A phenylalanine on a loop just past the end of a helix is the landmark of this site, and several binder side chains gather around it. The target is a polymerase beta nucleotidyltransferase domain-containing protein from Cytophagales. The binder is a nanobody, numbered sequentially rather than by an antibody scheme. All structures and effects on binding here are computed, not measured.

Target: MAIVTDLEKVNWKVTDIMKKHYGESLAKIILYGSYARGDFHEESDVDYVVLLDRENVSPFMEVTTTVSDRNDYYLETFIHISAVVVSHSQYLTSNRPFYKEVRKDGKVIYERGLVPSFA

Starting nanobody: QVQLQESGGGLVQAGGSLRLSCAASGITSSNYILAWYRQTPGKQRERIAIISNKGYLFYVDSVKGRFTISRDDAKNTMYLQMNSLIPEDTAVYYCNLRTLSTYRRNSFWGRGTQVTVSS

The nanobody's CDR1 and CDR2 cover that landmark, the target's Phe78, and nearby Leu75. CDR3 lies along the preceding target helix, and framework residues meet the target's Glu43. Each trial modifies the reference, the best design so far.

## Trial 1: Y56K

Tyr56 in CDR2 rests against the target's Glu76 and Phe78. The Y56K variant is predicted to associate about as readily as the reference, which stays. Lysine keeps both contacts, so a ring seems dispensable here.

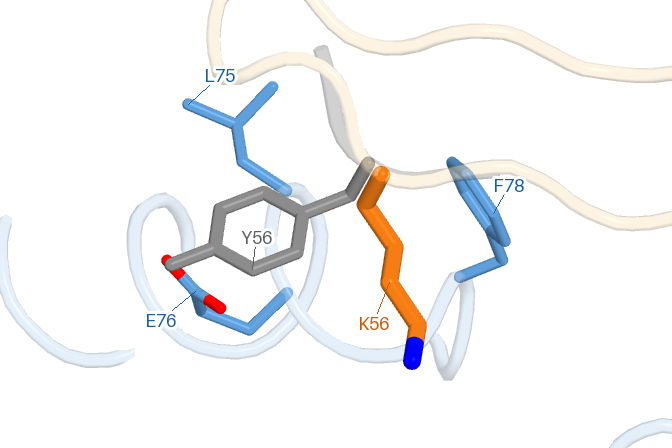
Y56K beside the target's Leu75, Glu76 and Phe78, with the old side chain gray, the new one orange and target residues blue. The close-ups each come from a single predicted structure, whose polar contacts are dashed; the description keeps to bonds found in a majority of the models.

## Trial 2: T102A

Thr102 in CDR3 touches the target's Thr64. Put simply, T102A is expected to make the binder stick less tightly. Alanine still reaches Thr64 and adds the target's Val67, so the contacts do not explain the loss.

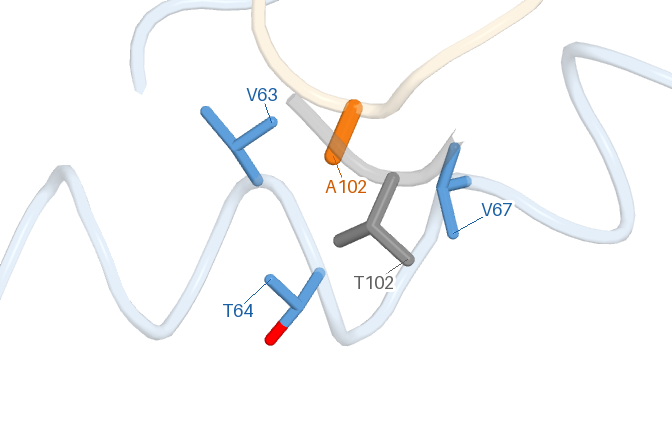
T102A with the target's Val63, Thr64 and Val67.

## Trial 3: Y56W

Tryptophan replaces Tyr56 against the target's Glu76 and Phe78. Predicted binding is severely impaired. The variant cannot be placed reliably; perhaps the double ring is too bulky for a space that accepts tyrosine or flexible lysine.

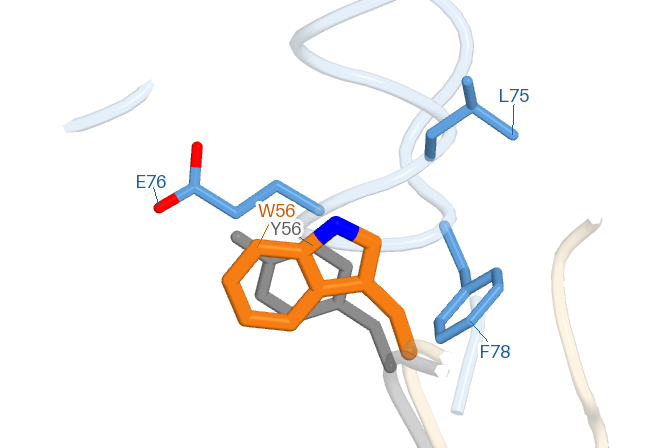
Y56W with the target's Leu75, Glu76 and Phe78.

## Trial 4: Y32G, S52A, Y56F

Tyr32 in CDR1 grazes the target's Leu75. Ser52 in CDR2 hydrogen-bonds to that leucine's backbone and nestles against it and Phe78, while Tyr56 contacts the target's Glu76 and Phe78. With Y32G, S52A and Y56F in place, modelled engagement is far worse. No dependable pose emerges. Losing the serine's hydrogen bond is a plausible cause, but the changes cannot be separated.

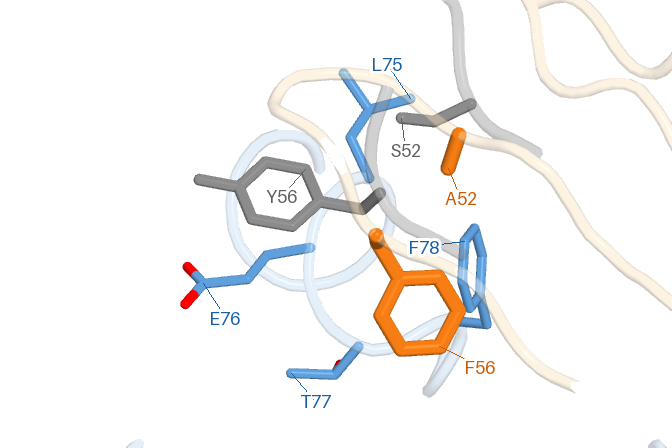
Y56F and S52A, laid onto the reference pose, with the target's Leu75, Glu76, Thr77 and Phe78.

## Trial 5: I51L

Ile51 in CDR2 makes only glancing contact with the target's Phe78. The computed effect of I51L is a large decrease in binding. The pose becomes uncertain, which so slight a contact cannot explain. Moving the side chain's branch point may disturb the support beneath CDR2.

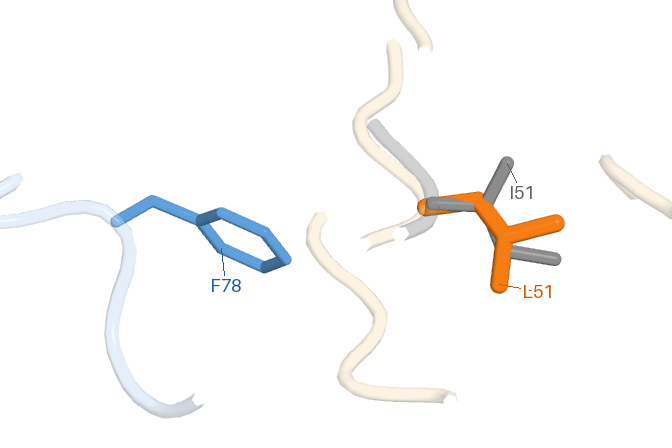
I51L, laid onto the reference pose, with the target's Phe78.

## Trial 6: I33V, S101R

Ile33 in CDR1 lies against the target's Tyr74 and Phe78, and Ser101 in CDR3 brushes its Val67. The double variant is predicted to associate less readily than the reference. Its placement is unresolved; either trimming a hydrophobic contact or adding a long, charged side chain could be responsible.

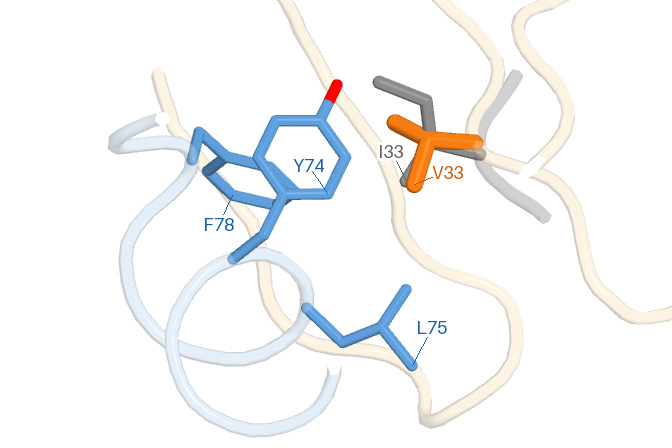
I33V with the target's Tyr74, Leu75 and Phe78.

## Trial 7: L100I

Leu100 in CDR3 sits on the target's Asn71, Tyr74 and Leu75. With L100I, the binder is expected to stick much as before, and the reference stays. Isoleucine keeps those partners, suggesting that either aliphatic shape fits. Ile33 also gains the target's Leu75, and Thr102 its Val67, without evident benefit.

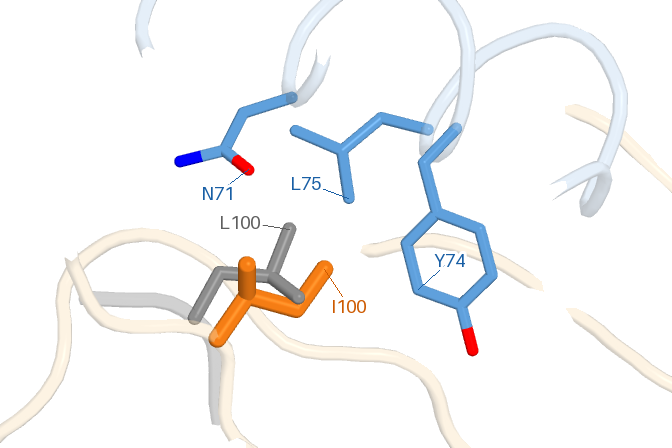
L100I with the target's Asn71, Tyr74 and Leu75.

## Trial 8: S52H, Y56F, Y103W

Histidine replaces Ser52 at the target's Leu75 backbone, phenylalanine replaces Tyr56 beside its Glu76 and Phe78, and tryptophan replaces CDR3's Tyr103 against its Phe60 and Val63. Modelled binding is badly impaired. There is no trustworthy pose to inspect, and crowding at binder position 52 or 103 is only one possibility.

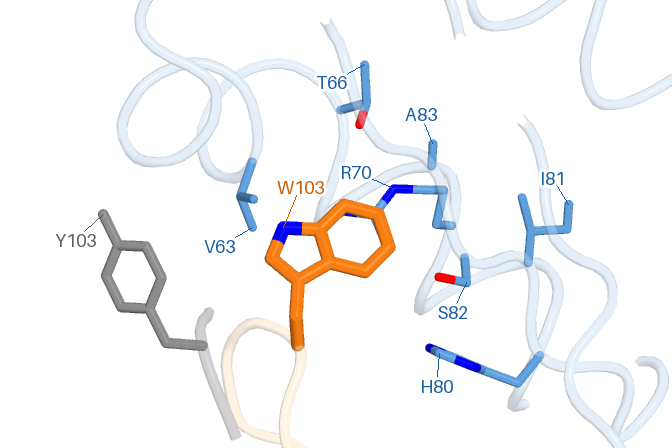
Y103W, laid onto the reference pose, with target residues including Val63, Thr66, Arg70 and His80.

## Trial 9: Y32W

Tyr32 only skims the target's Leu75. With Y32W in place, the target is predicted to be better engaged, and this variant becomes the reference. Tryptophan's contact is just as marginal, leaving the gain unexplained. The larger ring may steady the binder's own loops.

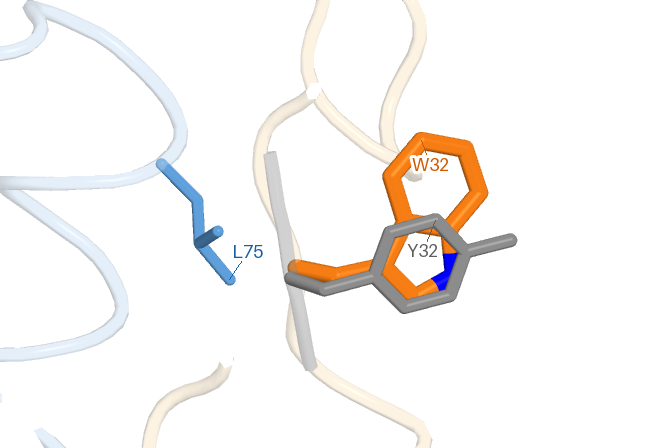
Y32W with the target's Leu75.

## Trial 10: I50T, I51V, R105G

In CDR2, Ile50 presses on the target's Phe78 and Ile51 grazes it. Arg105 in CDR3 forms a salt bridge with the target's Asp45 and both touches and hydrogen-bonds to its His80. The computed effect of the three changes is a decrease in binding. Thr50 and Val51 retain their predecessors' contacts, and Arg98 gains a hydrogen bond to the target's Tyr74, but Gly105 has no stable partner. The missing arginine is a likely contributor, though not tested alone.

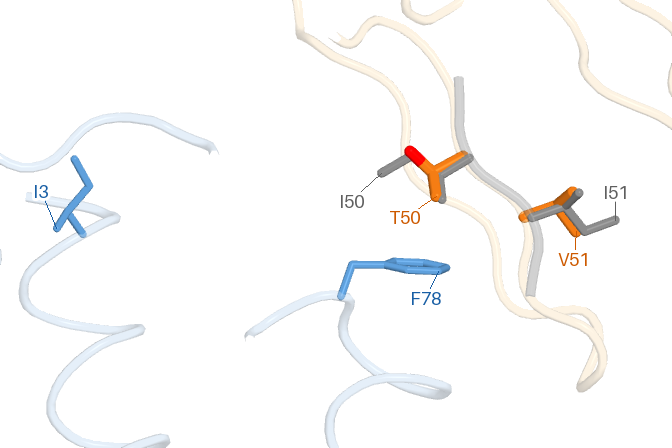
I50T and I51V with the target's Ile3 and Phe78.

## Trial 11: S52Y

Ser52 tucks against the target's Leu75 and Phe78, hydrogen-bonding to the leucine's backbone. The S52Y variant is predicted to associate far less readily. No convincing pose results. Tyrosine has a hydroxyl too, but probably carries it too far out, on a ring with no room to fit.

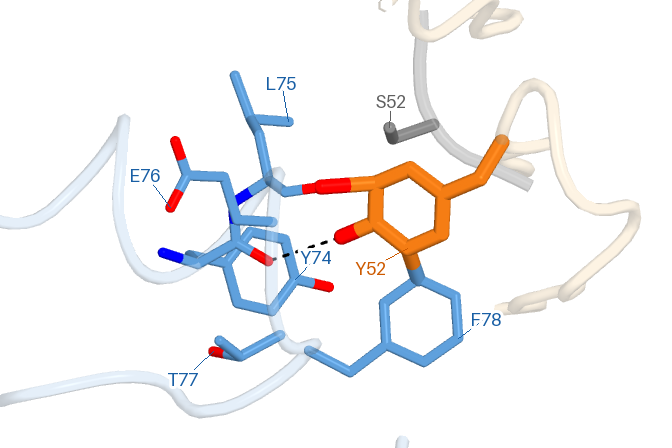
S52Y with the target's Tyr74 through Phe78.

## Trial 12: N31Q, N53S, Y56R

Asn31 in CDR1 contacts the target's Leu75, which Asn53 in CDR2 scarcely reaches, and Tyr56 lies on its Glu76 and Phe78. Together, the changes are expected to make the binder stick more tightly, and all enter the reference.

The new residues keep those contacts, and Arg56 adds a salt bridge to the target's Glu76. Lys54 now reaches that glutamate too, Phe58 meets the target's Ala2, and framework Asp61 hydrogen-bonds to its Met1 backbone. The charge pair is an attractive explanation, but arginine is not tested alone, and lysine's neutral result there suggests that positive charge is not enough.

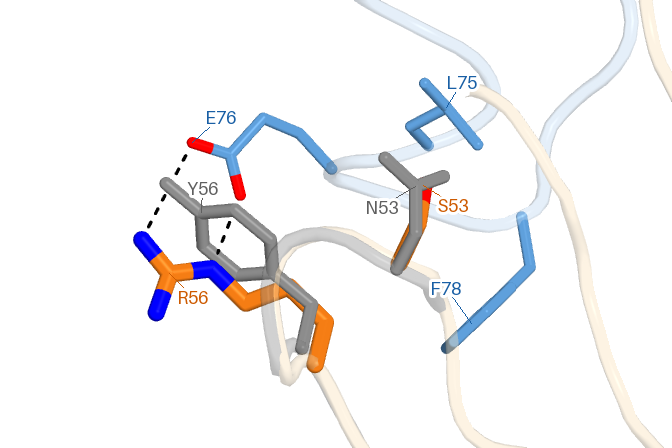
Y56R and N53S with the target's Leu75, Glu76 and Phe78.

## Trial 13: L57F, T102G

Leu57 in CDR2 brushes the target's Phe78, while Thr102 now rests on its Thr64 and Val67. Predicted binding improves, and both changes join the reference. Phe57 remains peripheral, but the Gly102 backbone hydrogen-bonds to the target's Asn71. Arg105 also bonds to that asparagine and stops leaning on the target's His80. Glycine may allow a backbone shape that threonine and alanine resist, although Phe57 could share the credit.

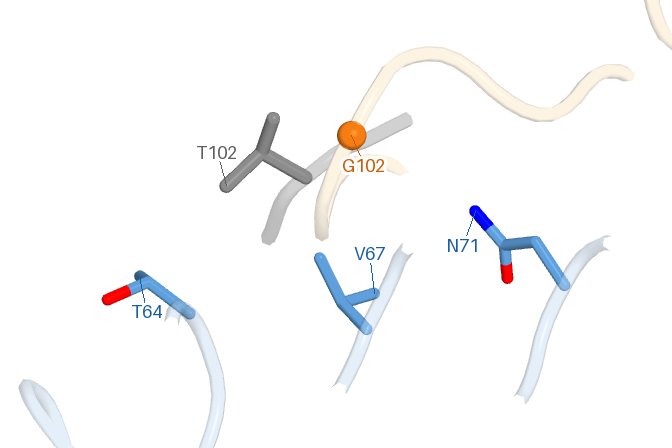
T102G with the target's Thr64, Val67 and Asn71.

## Trial 14: S52Y, F58D

Ser52 holds the target's Leu75 backbone, and Phe58 in CDR2 spans its Met1, Ala2, Ile3 and Phe78. With S52Y and F58D in place, modelled engagement is far worse. The binder has no reliable placement. S52Y was already damaging alone, and aspartate probably suits this hydrophobic patch poorly.

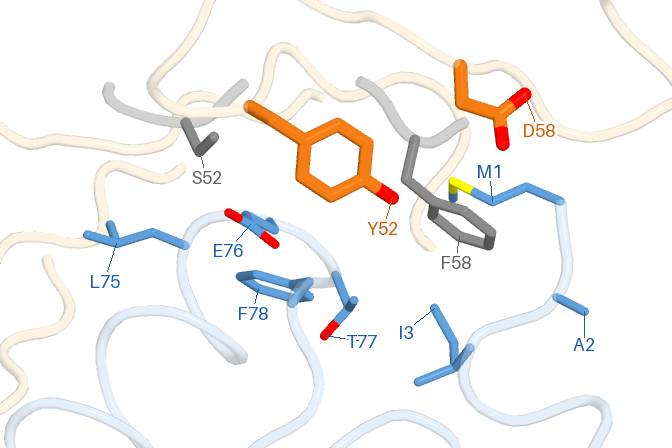
S52Y and F58D with the target's Met1 through Ile3 and Leu75 through Phe78.

## Trial 15: Q31V, R56F

Gln31 touches the target's Leu75, while Arg56 pairs with its Glu76 and lies along its Phe78. The computed result is a large drop in binding. The new contacts cannot be read with confidence. Phenylalanine cannot form the salt bridge, though valine may also contribute to the loss.

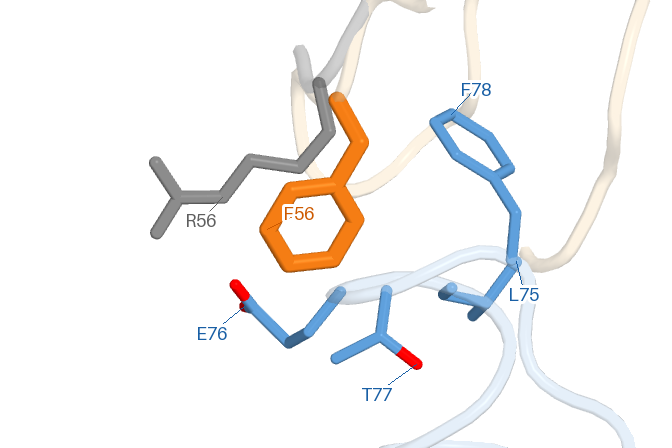
R56F, laid onto the reference pose, with the target's Leu75 through Phe78.

## Trial 16: Q31V, S52N, F58Q

Gln31 and Ser52 both meet the target's Leu75, and Phe58 bridges its N-terminus and Phe78. The triple variant is predicted to associate far less readily. Its pose is in doubt. Asparagine may overfill the serine's place and glutamine may cover the hydrophobic patch poorly, but no single change can be blamed.

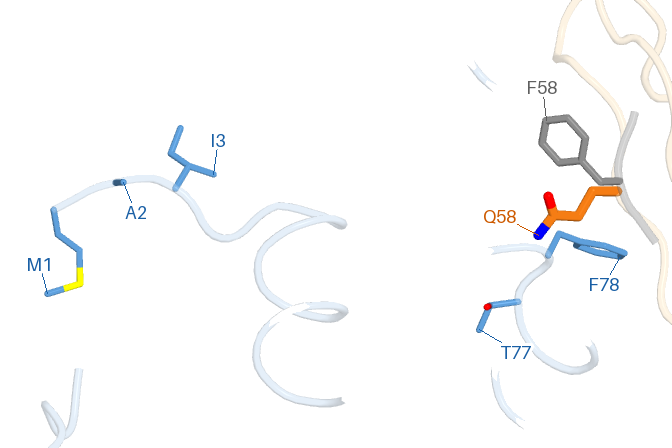
F58Q with the target's Met1, Ala2, Ile3, Thr77 and Phe78.

## Trial 17: I50Y

Ile50 abuts the target's Phe78. In short, I50Y is expected to make the binder stick far less tightly. Tyrosine still touches that ring, but Phe58 loses the target's Ala2, hinting that the extra bulk disturbs neighbouring packing.

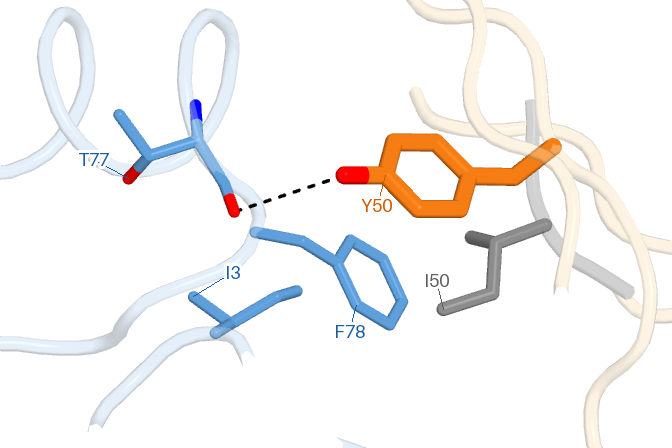
I50Y with the target's Ile3, Thr77 and Phe78.

## What the target wants

The best design comes from trial 13 and carries N31Q, Y32W, N53S, Y56R, L57F and T102G. It is predicted to bind far better than the start, with moderate confidence in the interface.

Final nanobody: QVQLQESGGGLVQAGGSLRLSCAASGITSSQWILAWYRQTPGKQRERIAIISSKGRFFYVDSVKGRFTISRDDAKNTMYLQMNSLIPEDTAVYYCNLRTLSGYRRNSFWGRGTQVTVSS

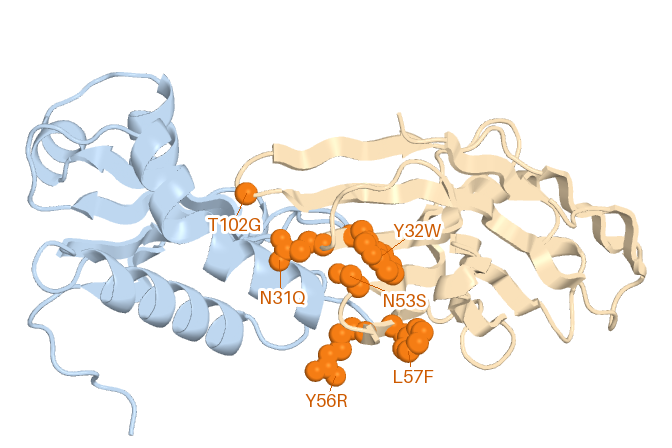
The whole final complex, with the target pale blue, the binder pale orange and side chains that differ from the start as orange spheres.

The predictions favor a hydrophobic collar of Ile33, Ile50 and Phe58 around the target's Phe78, a small hydrogen-bonding Ser52 at its Leu75 backbone, and a long, basic Arg56 at its Glu76. Along the target helix, they favor leucine or isoleucine at binder position 100 and Gly102 beside the target's Asn71, with Tyr103 retained against its Phe60. The evidence for Arg56 and Gly102 comes only from combined changes.

The binder's Tyr37 and Arg98 supply polar partners for the target's Glu43, though neither is varied. Arg105 seems worth keeping, despite ending near the like charge of the target's Arg70. Residues that hardly meet the target matter too, with tryptophan favored over tyrosine at binder position 32 and isoleucine over leucine at 51.

The predictions argue against tyrosine at binder positions 50 and 52, tryptophan at 56 and alanine at 102. Less directly, they disfavor other replacements for Ser52, phenylalanine at 56 and polar side chains at 58.